Designing a minibinder against YdaF

The target is the ribosomal N-acetyltransferase YdaF from the Terrabacteria group. Its binding site combines nonpolar patches with charged side chains and exposed backbone. All structures and outcomes here are computed predictions, and none comes from an assay.

Target sequence: MLKSVELVGTAVKLVPLENMHEQGLYEAAKPKEIWEHLPVKVHRLSDMKQLIESALTAKQEGRELPFAVFDIESHSIVGSTRFLDISLPNKSVEIGWTWYHPSVWRTRVNTECKYLLLKYCFEELKFHRVQFKTDARNKRSRAAIKRLGATQEGISRKHMLLPDGYVRDSVIFSIIDDEWPFVKKRLENFLHEASAENKENASN

Starting binder, 83 residues: MSSDDEDAAMWARLFFSFYQATYSGSSGSGPGRLSPRTRLALLNKFIREAKELGRRNPKLRKPVRRTVRAAREERRAVRRELR

The two are predicted to dock like this:
């Protein structure tokens, strides 16, 4: 079972998910486009409560390690992400159930979250494999995962049913330990470039 | 809140129960899956309540029917696991 850990970057902080995060997560979850390609929709606070309770049950059973994502500057929760499908014997994990408020899409939030999670997996946990899955129709997610330097391994055709009755294909990506040094450098370059742009934009 | 909004919210909660009961993780087996007994309980509750929702709300009938069919198939498989 993975121990809870807080991962702190320069722009984001990944805090172990707790019940107290319910209201902040709910506020971040209101835009409907978040849920377009996910197997749930959050309509009210009680839906968020159920989602959190499910994640904490999976954590207690050693299957998941869920995080609330904080934006450090605003001190607000801006989304959530998780370690899923944890296999300690195989030294493998999925990063998924990732969603962010649209205001932080196209910012360094996703890049830094992935950087912190991947660094922890490969450098601290010494894992061999980190996997990602996303809806084949989710162009934003696919582009973001590919931009990290992940390798597309295939498509799970008709992988899961969604609430509207659509049966989604899921694209499978991975990063392996041999690749992490190159992926790490790539992500650090992205974060340095994003930091320079943010300072320049903020001076305007 | 309109009755269509309330039904949509109820469907979201019901669908999440179906998702939990059928979730297989990345590998299709392994520690990310709920126990067969928990999955059976979720599937029984889902099937019962979703059928009632689809009966009373025509806008949800098609996705409800498709999902109930899938849930029944999964329930049969779960029952075999428990034998």
């Amino acid at each position: 079972m993975l121990k809870s850990v807080e991962l702190v970057g320069t722009a984001v902080k990944l805090v172990p998910l707790e019940n107290m995060h319910e209201q902040g997560l709910y506020e971040a979850a209101k835009p409907k486009e978040i849920w377009e390609h996910l197997p749930v929709k959050v309509h009210r606070l009680s839906d968020m409560k159920q989602l959190i309770e499910s994640a904490l049950t999976a954590k207690q059973e050693g299957r998941e390690l869920p995080f609330a994502v904080f934006d450090i500057e605003s001190h607000s929760i801006v989304g959530s992400t998780r370690f899923l499908d944890i296999s300690l014997p195989n030294k493998s994990v999925e990063i998924g159930w990732t969603w962010y408020h649209p205001s932080v899409w196209r910012t360094r939030v996703n890049t830094e979250c992935k950087y912190l999670l991947l660094k922890y997996c490969f450098e601290e946990l010494k894992f061999h494999r980190v996997q990602f899955k996303t809806d084949a129709r989710n162009k934003r997610s696919r582009a973001a995962i590919k931009r990290l330097g992940a390798t597309q391994e295939g498509i799970s055709r008709k992988h899961m049913l969604l609430p509207d009755g659509y049966v989604r294909d899921s694209v499978i990506f991975s990063i392996i330990d041999d690749e992490w040094p190159f992926v790490k450098k790539r992500l650090e370059n992205f974060l340095h470039e994003a930091s320079a742009e943010n300072k320049e934009n903020a001076s305007n | 809140m309109s009755s269509d909004d309330e039904d949509a919210a109820m469907w979201a909660r019901l669908f999440f129960s179906f998702y939990q009961a059928t979730y297989s993780g990345s590998s299709g087996s392994g520690p990310g899956r709920l126990s067969p007994r928990t999955r059976l309980a979720l599937l029984n509750k889902f099937i019962r309540e979703a059928k009632e929702l689809g009966r009373r709300n025509p806008k949800l009938r098609k996705p409800v029917r498709r999902t109930v069919r899938a849930a029944r198939e999964e329930r049969r498989a779960v029952r075999r696991e428990l034998r």

At the start, the binder's first helix sets Phe15 against target Pro39 and Leu161 to Pro163, Phe16 against target Val40 and Leu51, and Tyr19 against target Trp97. Its third helix lies along target residues 161 to 165. Each step mutates the reference, meaning the best binder so far.

Step 1. What happens to binding with Ser26 to Met and Pro63 to Val?

Result: Predicted binding stays about level, and the reference stands. Binder loop residue Ser26 hydrogen bonds to target Asp85, Glu94, Gln131 and Lys133, whereas methionine only grazes target His159. In the third helix, Val63 sits more loosely against target Asp164. The serine's polar network appears dispensable.

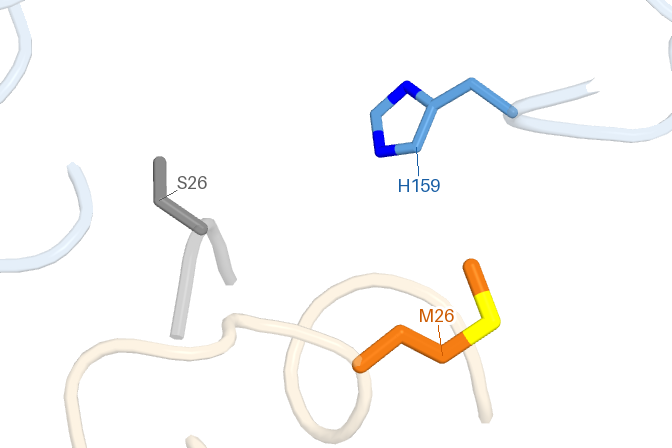
Ser26 to Met, with the old binder overlaid on the new pose, shows the old side chain in gray, the new in orange and target His159 in blue. Throughout, dashed lines are the polar contacts of just the one model drawn; the description keeps to bonds found in a majority of the models.

Step 2. What verdict would you give Met1 to Ser with Glu6 to Asp?

Result: Neutral; modelled binding is about flat, and neither is kept. Binder position 1 has no lasting contact either way, and both acids at position 6 merely brush target Arg44.

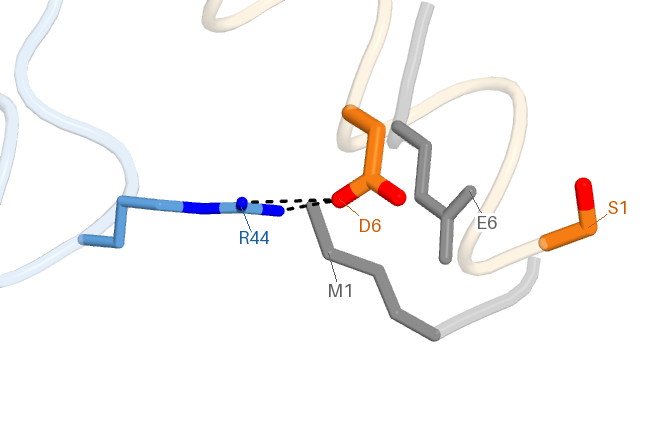
Glu6 to Asp and Met1 to Ser, with target Arg44.

Step 3. How do Ala12 to Ser and Ser26 to Met affect complex formation?

Result: They are predicted to leave it about the same, so the reference stays. In the first helix, binder Ala12 lightly touches target Lys41 and His43. The variant cannot be placed reliably, so contacts do not explain the tie.

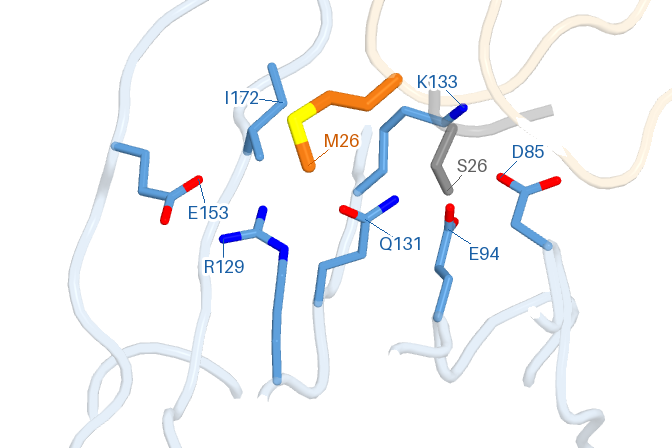
Ser26 to Met, with target Asp85, Glu94, Gln131 and Lys133.

Step 4. Is Phe16 to Leu with Arg66 to Leu better, worse or a tie?

Result: A predicted tie, and neither is kept. Binder Leu16 still packs against target Val40, Gln50 and Leu51, though not Ser54. Leu66 loses the arginine's hydrogen bond to the backbone of target Gly165. New contacts, including a bond from binder Ser17 to target Gln50, may compensate.

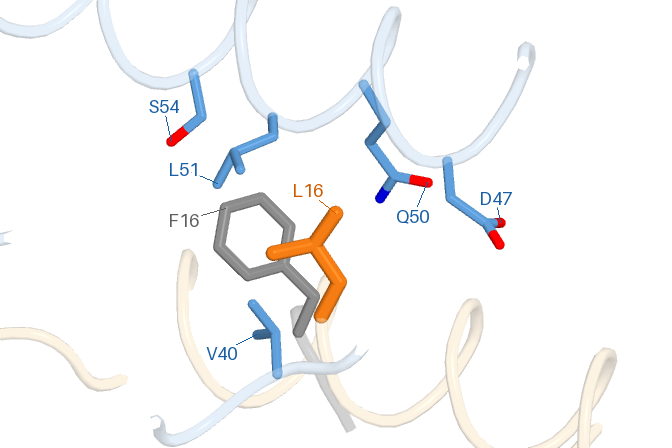
Phe16 to Leu, with target Val40, Gln50, Leu51 and Ser54.

Step 5. Does a binder with Met1 to Trp, Ser27 to His and Ala70 to Ile deserve priority?

Result: No, predicted binding falls. Binder Ser27 and Ala70 only skim target Asp85 and Leu161, respectively. All the replacements add bulk, so crowding is possible, but there is no dependable pose to confirm it.

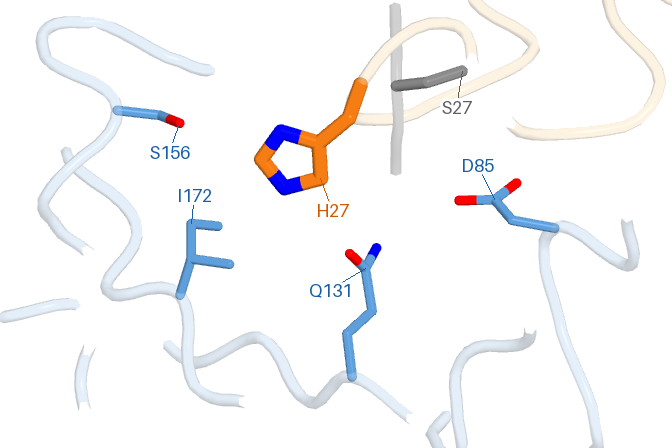
Ser27 to His, with target Asp85, Gln131, Ser156 and Ile172.

Step 6. What is the effect of Phe15 to Tyr, Pro63 to Val and Thr67 to His?

Result: Positive, by prediction, and this becomes the reference. Binder Tyr15 retains the ring's packing and adds a hydrogen bond to the backbone of target Leu161. His67 rests against target Leu161 and Pro163 and bonds to the backbone of Leu162, while Val63 meets target Asp164 as proline did. Polar rings plausibly suit this stretch by covering nonpolar side chains while satisfying exposed backbone, though no single mutation can take the credit.

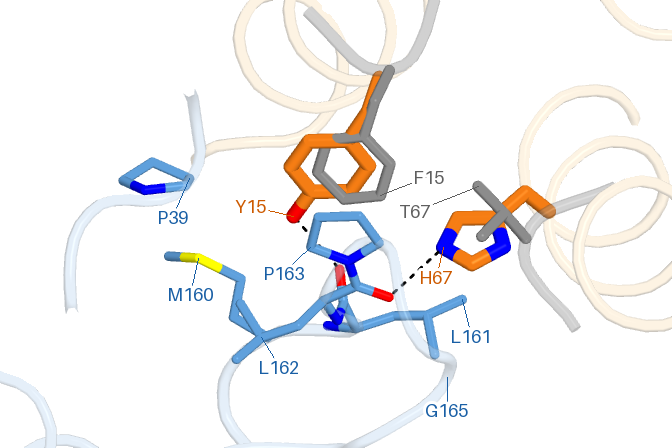
Phe15 to Tyr and Thr67 to His, with target Pro39, Leu161, Leu162 and Pro163.

Step 7. What happens to binding with Tyr15 to Phe, Tyr19 to Gln and Val63 to Leu?

Result: Predicted binding drops sharply. Phe15 lacks the hydroxyl for bonding to target Leu161, and Gln19 removes a ring that lay against target Trp97 and Met160. Either loss could matter, but the new pose is uncertain.

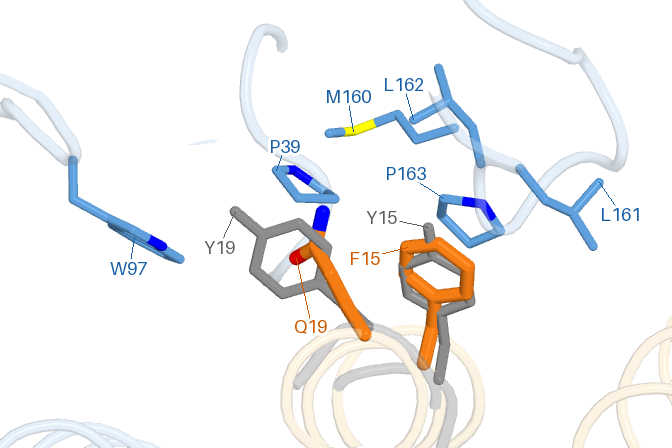
Tyr15 to Phe and Tyr19 to Gln, with target Pro39, Trp97, Met160 and Leu161.

Step 8. How would you judge Phe16 to Leu, Arg66 to Leu and His67 to Ser?

Result: Strongly unfavourable for computed binding, with no reliable placement. Both leucines were tolerated in step 4, on an earlier reference, so suspicion falls on binder Ser67. It is probably too short to span target Leu161 to Pro163.

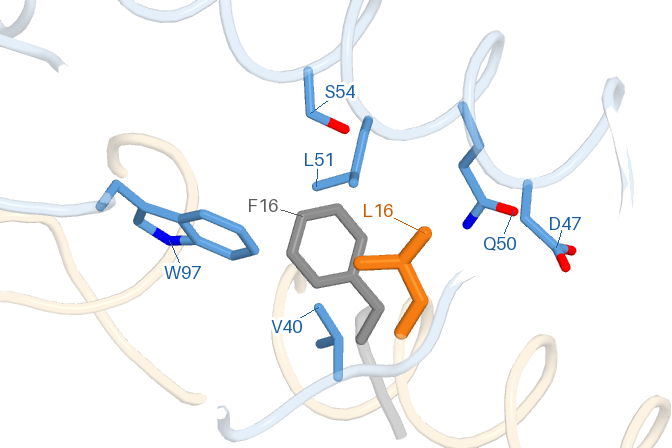
Phe16 to Leu, with target Val40, Leu51, Ser54 and Trp97.

Step 9. What do Met1 to Gly, Thr38 to Asn and His67 to Tyr do to complex formation?

Result: It is predicted to be heavily disfavoured. Binder Thr38, in the second helix, hydrogen bonds to target Glu61, and His67 bonds to target Leu162. The replacements hold their polar groups at different distances and may miss those partners, although the model settles on no clear arrangement.

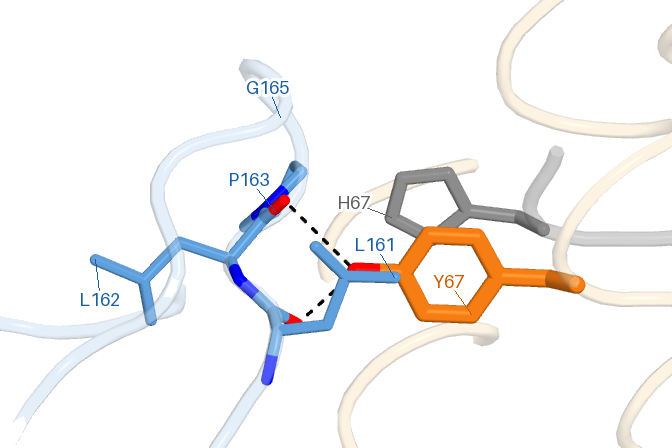
His67 to Tyr, with target Leu161, Leu162, Pro163 and Gly165.

Step 10. Better, worse or tie for Ser26 to Tyr, Arg66 to Trp and His67 to Leu?

Result: Far worse in the prediction. Binder Leu67 cannot make the histidine's side-chain hydrogen bond, and Trp66 may give up the bond to target Gly165. Without a trustworthy pose, these explanations remain inferences.

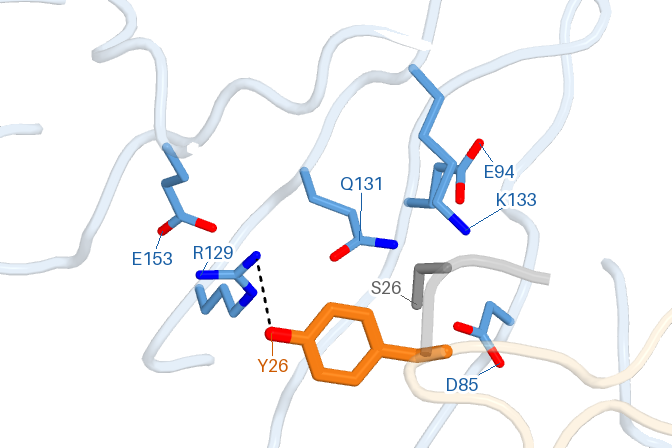
Ser26 to Tyr, with target Asp85, Glu94, Gln131 and Lys133.

Step 11. Should Ser26 to Tyr with Leu34 to Tyr be prioritized?

Result: There is no particular reason, as expected binding hardly changes, and the step 6 reference remains. Binder Tyr26 keeps a backbone bond to target Asp85 and leans on target Ile172. Tyr34 covers target Ala58 and Arg63 as leucine did. The loop evidently has room for rings, making Tyr26 an unlikely sole cause of the previous drop.

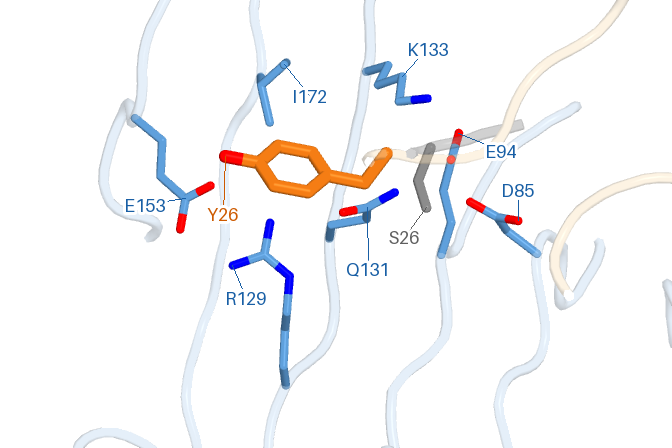
Ser26 to Tyr, with target Asp85, Gln131 and Ile172.

Step 12. What is the effect of Trp11 to Phe, Tyr15 to Leu and His67 to Ala?

Result: Strongly negative for predicted binding. Each original side chain hydrogen bonds to the target backbone within Leu161 to Pro163, and none of the replacements can. That may explain the fall, though the variant's position is unresolved.

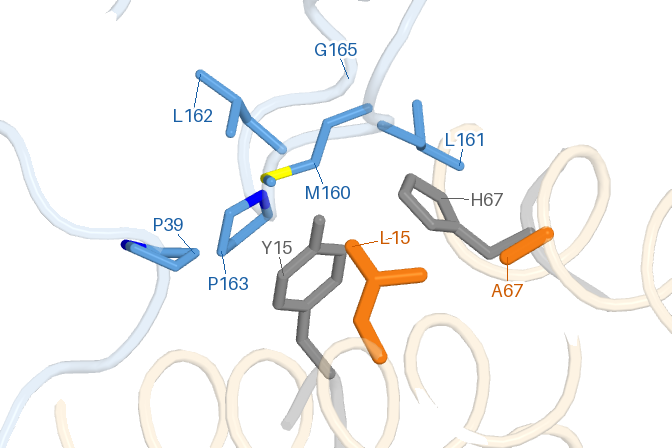
Tyr15 to Leu and His67 to Ala, with target Pro39, Leu161, Leu162 and Pro163.

Step 13. How does binding respond to Tyr15 to Arg and Phe18 to Val?

Result: Modelled binding decreases greatly, and no convincing pose emerges. Both binder rings packed against target Leu161. A charged chain and a small branched one probably cover this nonpolar surface poorly.

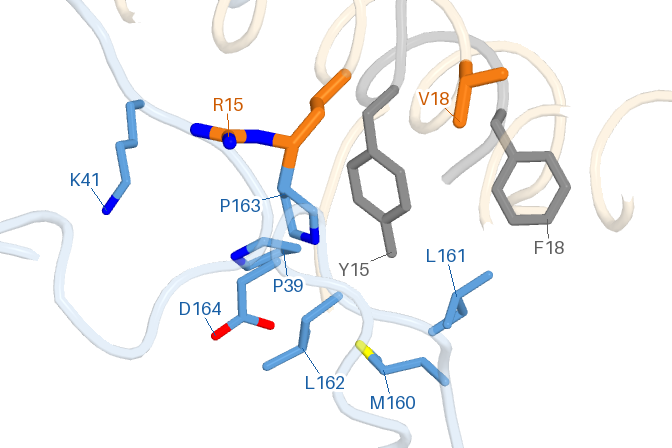
Tyr15 to Arg and Phe18 to Val, with target Pro39, Leu161 and Pro163.

Step 14. What is your verdict on Ala12 to Ser with Arg83 to Ala?

Result: Favourable; predicted binding goes up, and both join the reference. Binder Ser12 turns a glancing contact with target His43 into a hydrogen bond to the backbone of target Lys41. Position 83 has no stable contact either way. The new bond is a plausible cause, but Ser12 gave only a tie in step 3, in another combination, and removing the arginine's charge may also count.

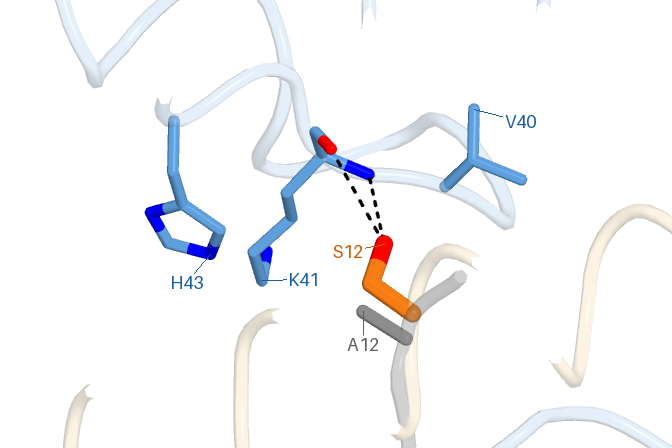
Ala12 to Ser, with target Val40, Lys41 and His43.

Step 15. What do you predict for complex formation with Phe16 to Leu, Ser26 to Ala and Ala70 to Thr?

Result: It is predicted to be favoured, and all three enter the reference. Binder Leu16 keeps target Val40, Leu51 and Ser54 while trading Trp97 for Gln50. Ala26 gives up the bond to target Asp85, and Thr70, like alanine, just grazes target Leu161. Elsewhere, binder Gln20 and Tyr23 gain bonds to the backbone of target Ser54 and Leu161, respectively, and binder Ser24 bonds to target Glu64. The benefit may come from this wider resettling.

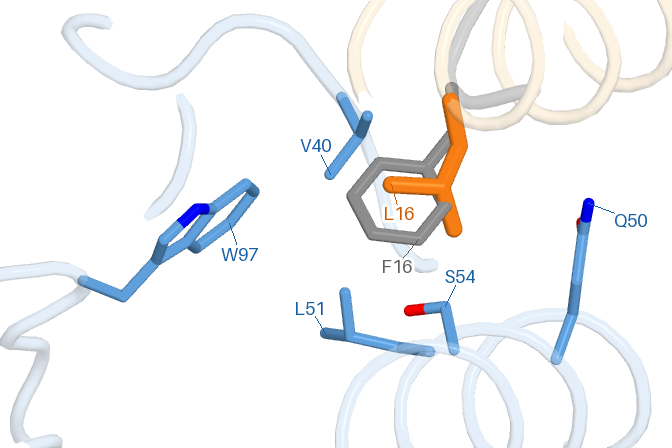
Phe16 to Leu, with target Val40, Gln50, Leu51, Ser54 and Trp97.

Step 16. Would you tag Leu16 to Ile with His67 to Ser as better, worse or a tie?

Result: Far worse, as computed, so the reference stands. Binder Ile16, which branches nearer its backbone, keeps target Val40 and Leu51 but loses Gln50 and Ser54. Ser67 scarcely reaches target Leu161 and loses both the packing against Pro163 and the bond to Leu162. Both mutations may contribute.

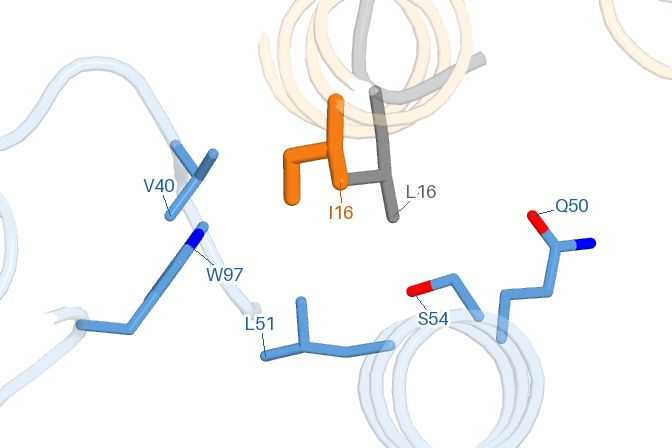
Leu16 to Ile, with target Val40, Gln50, Leu51 and Ser54.

The best design comes from step 15. It carries Ser12, Tyr15, Leu16, Ala26, Val63, His67, Thr70 and Ala83, and is predicted to bind far better than the start, with a confidently modelled interface.

Final binder: MSSDDEDAAMWSRLYLSFYQATYSGASGSGPGRLSPRTRLALLNKFIREAKELGRRNPKLRKVVRRHVRTAREERRAVRRELA

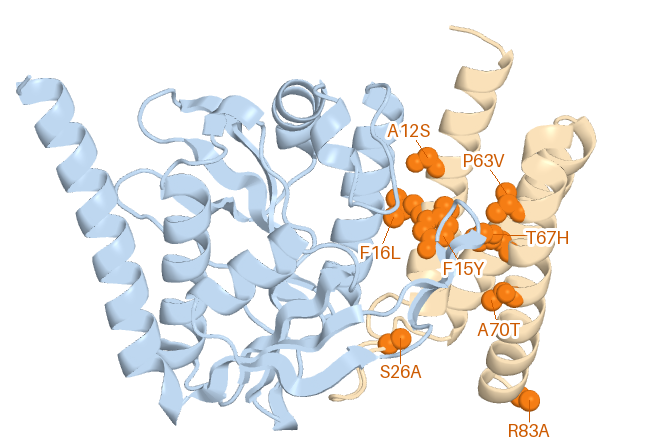
The final complex shows the target in pale blue, the binder in pale orange and the side chains changed from the start as orange spheres.

The predictions favour a binder that covers target Leu161 to Pro163 while hydrogen bonding to its backbone, using polar rings at binder Trp11, Tyr15, Tyr23 and His67. Around these, the best model has Tyr19 against target Trp97, a small hydroxyl at position 12 for target Lys41, Arg13 paired with target Asp47, and Thr38 bonded to target Glu61. Binder position 16 suits leucine or phenylalanine against target Val40 and Leu51, while position 26 accepts varied sizes. Above all, the predictions argue against replacing binder Tyr15 or His67: every variant that did so fared far worse, although each carried other mutations too.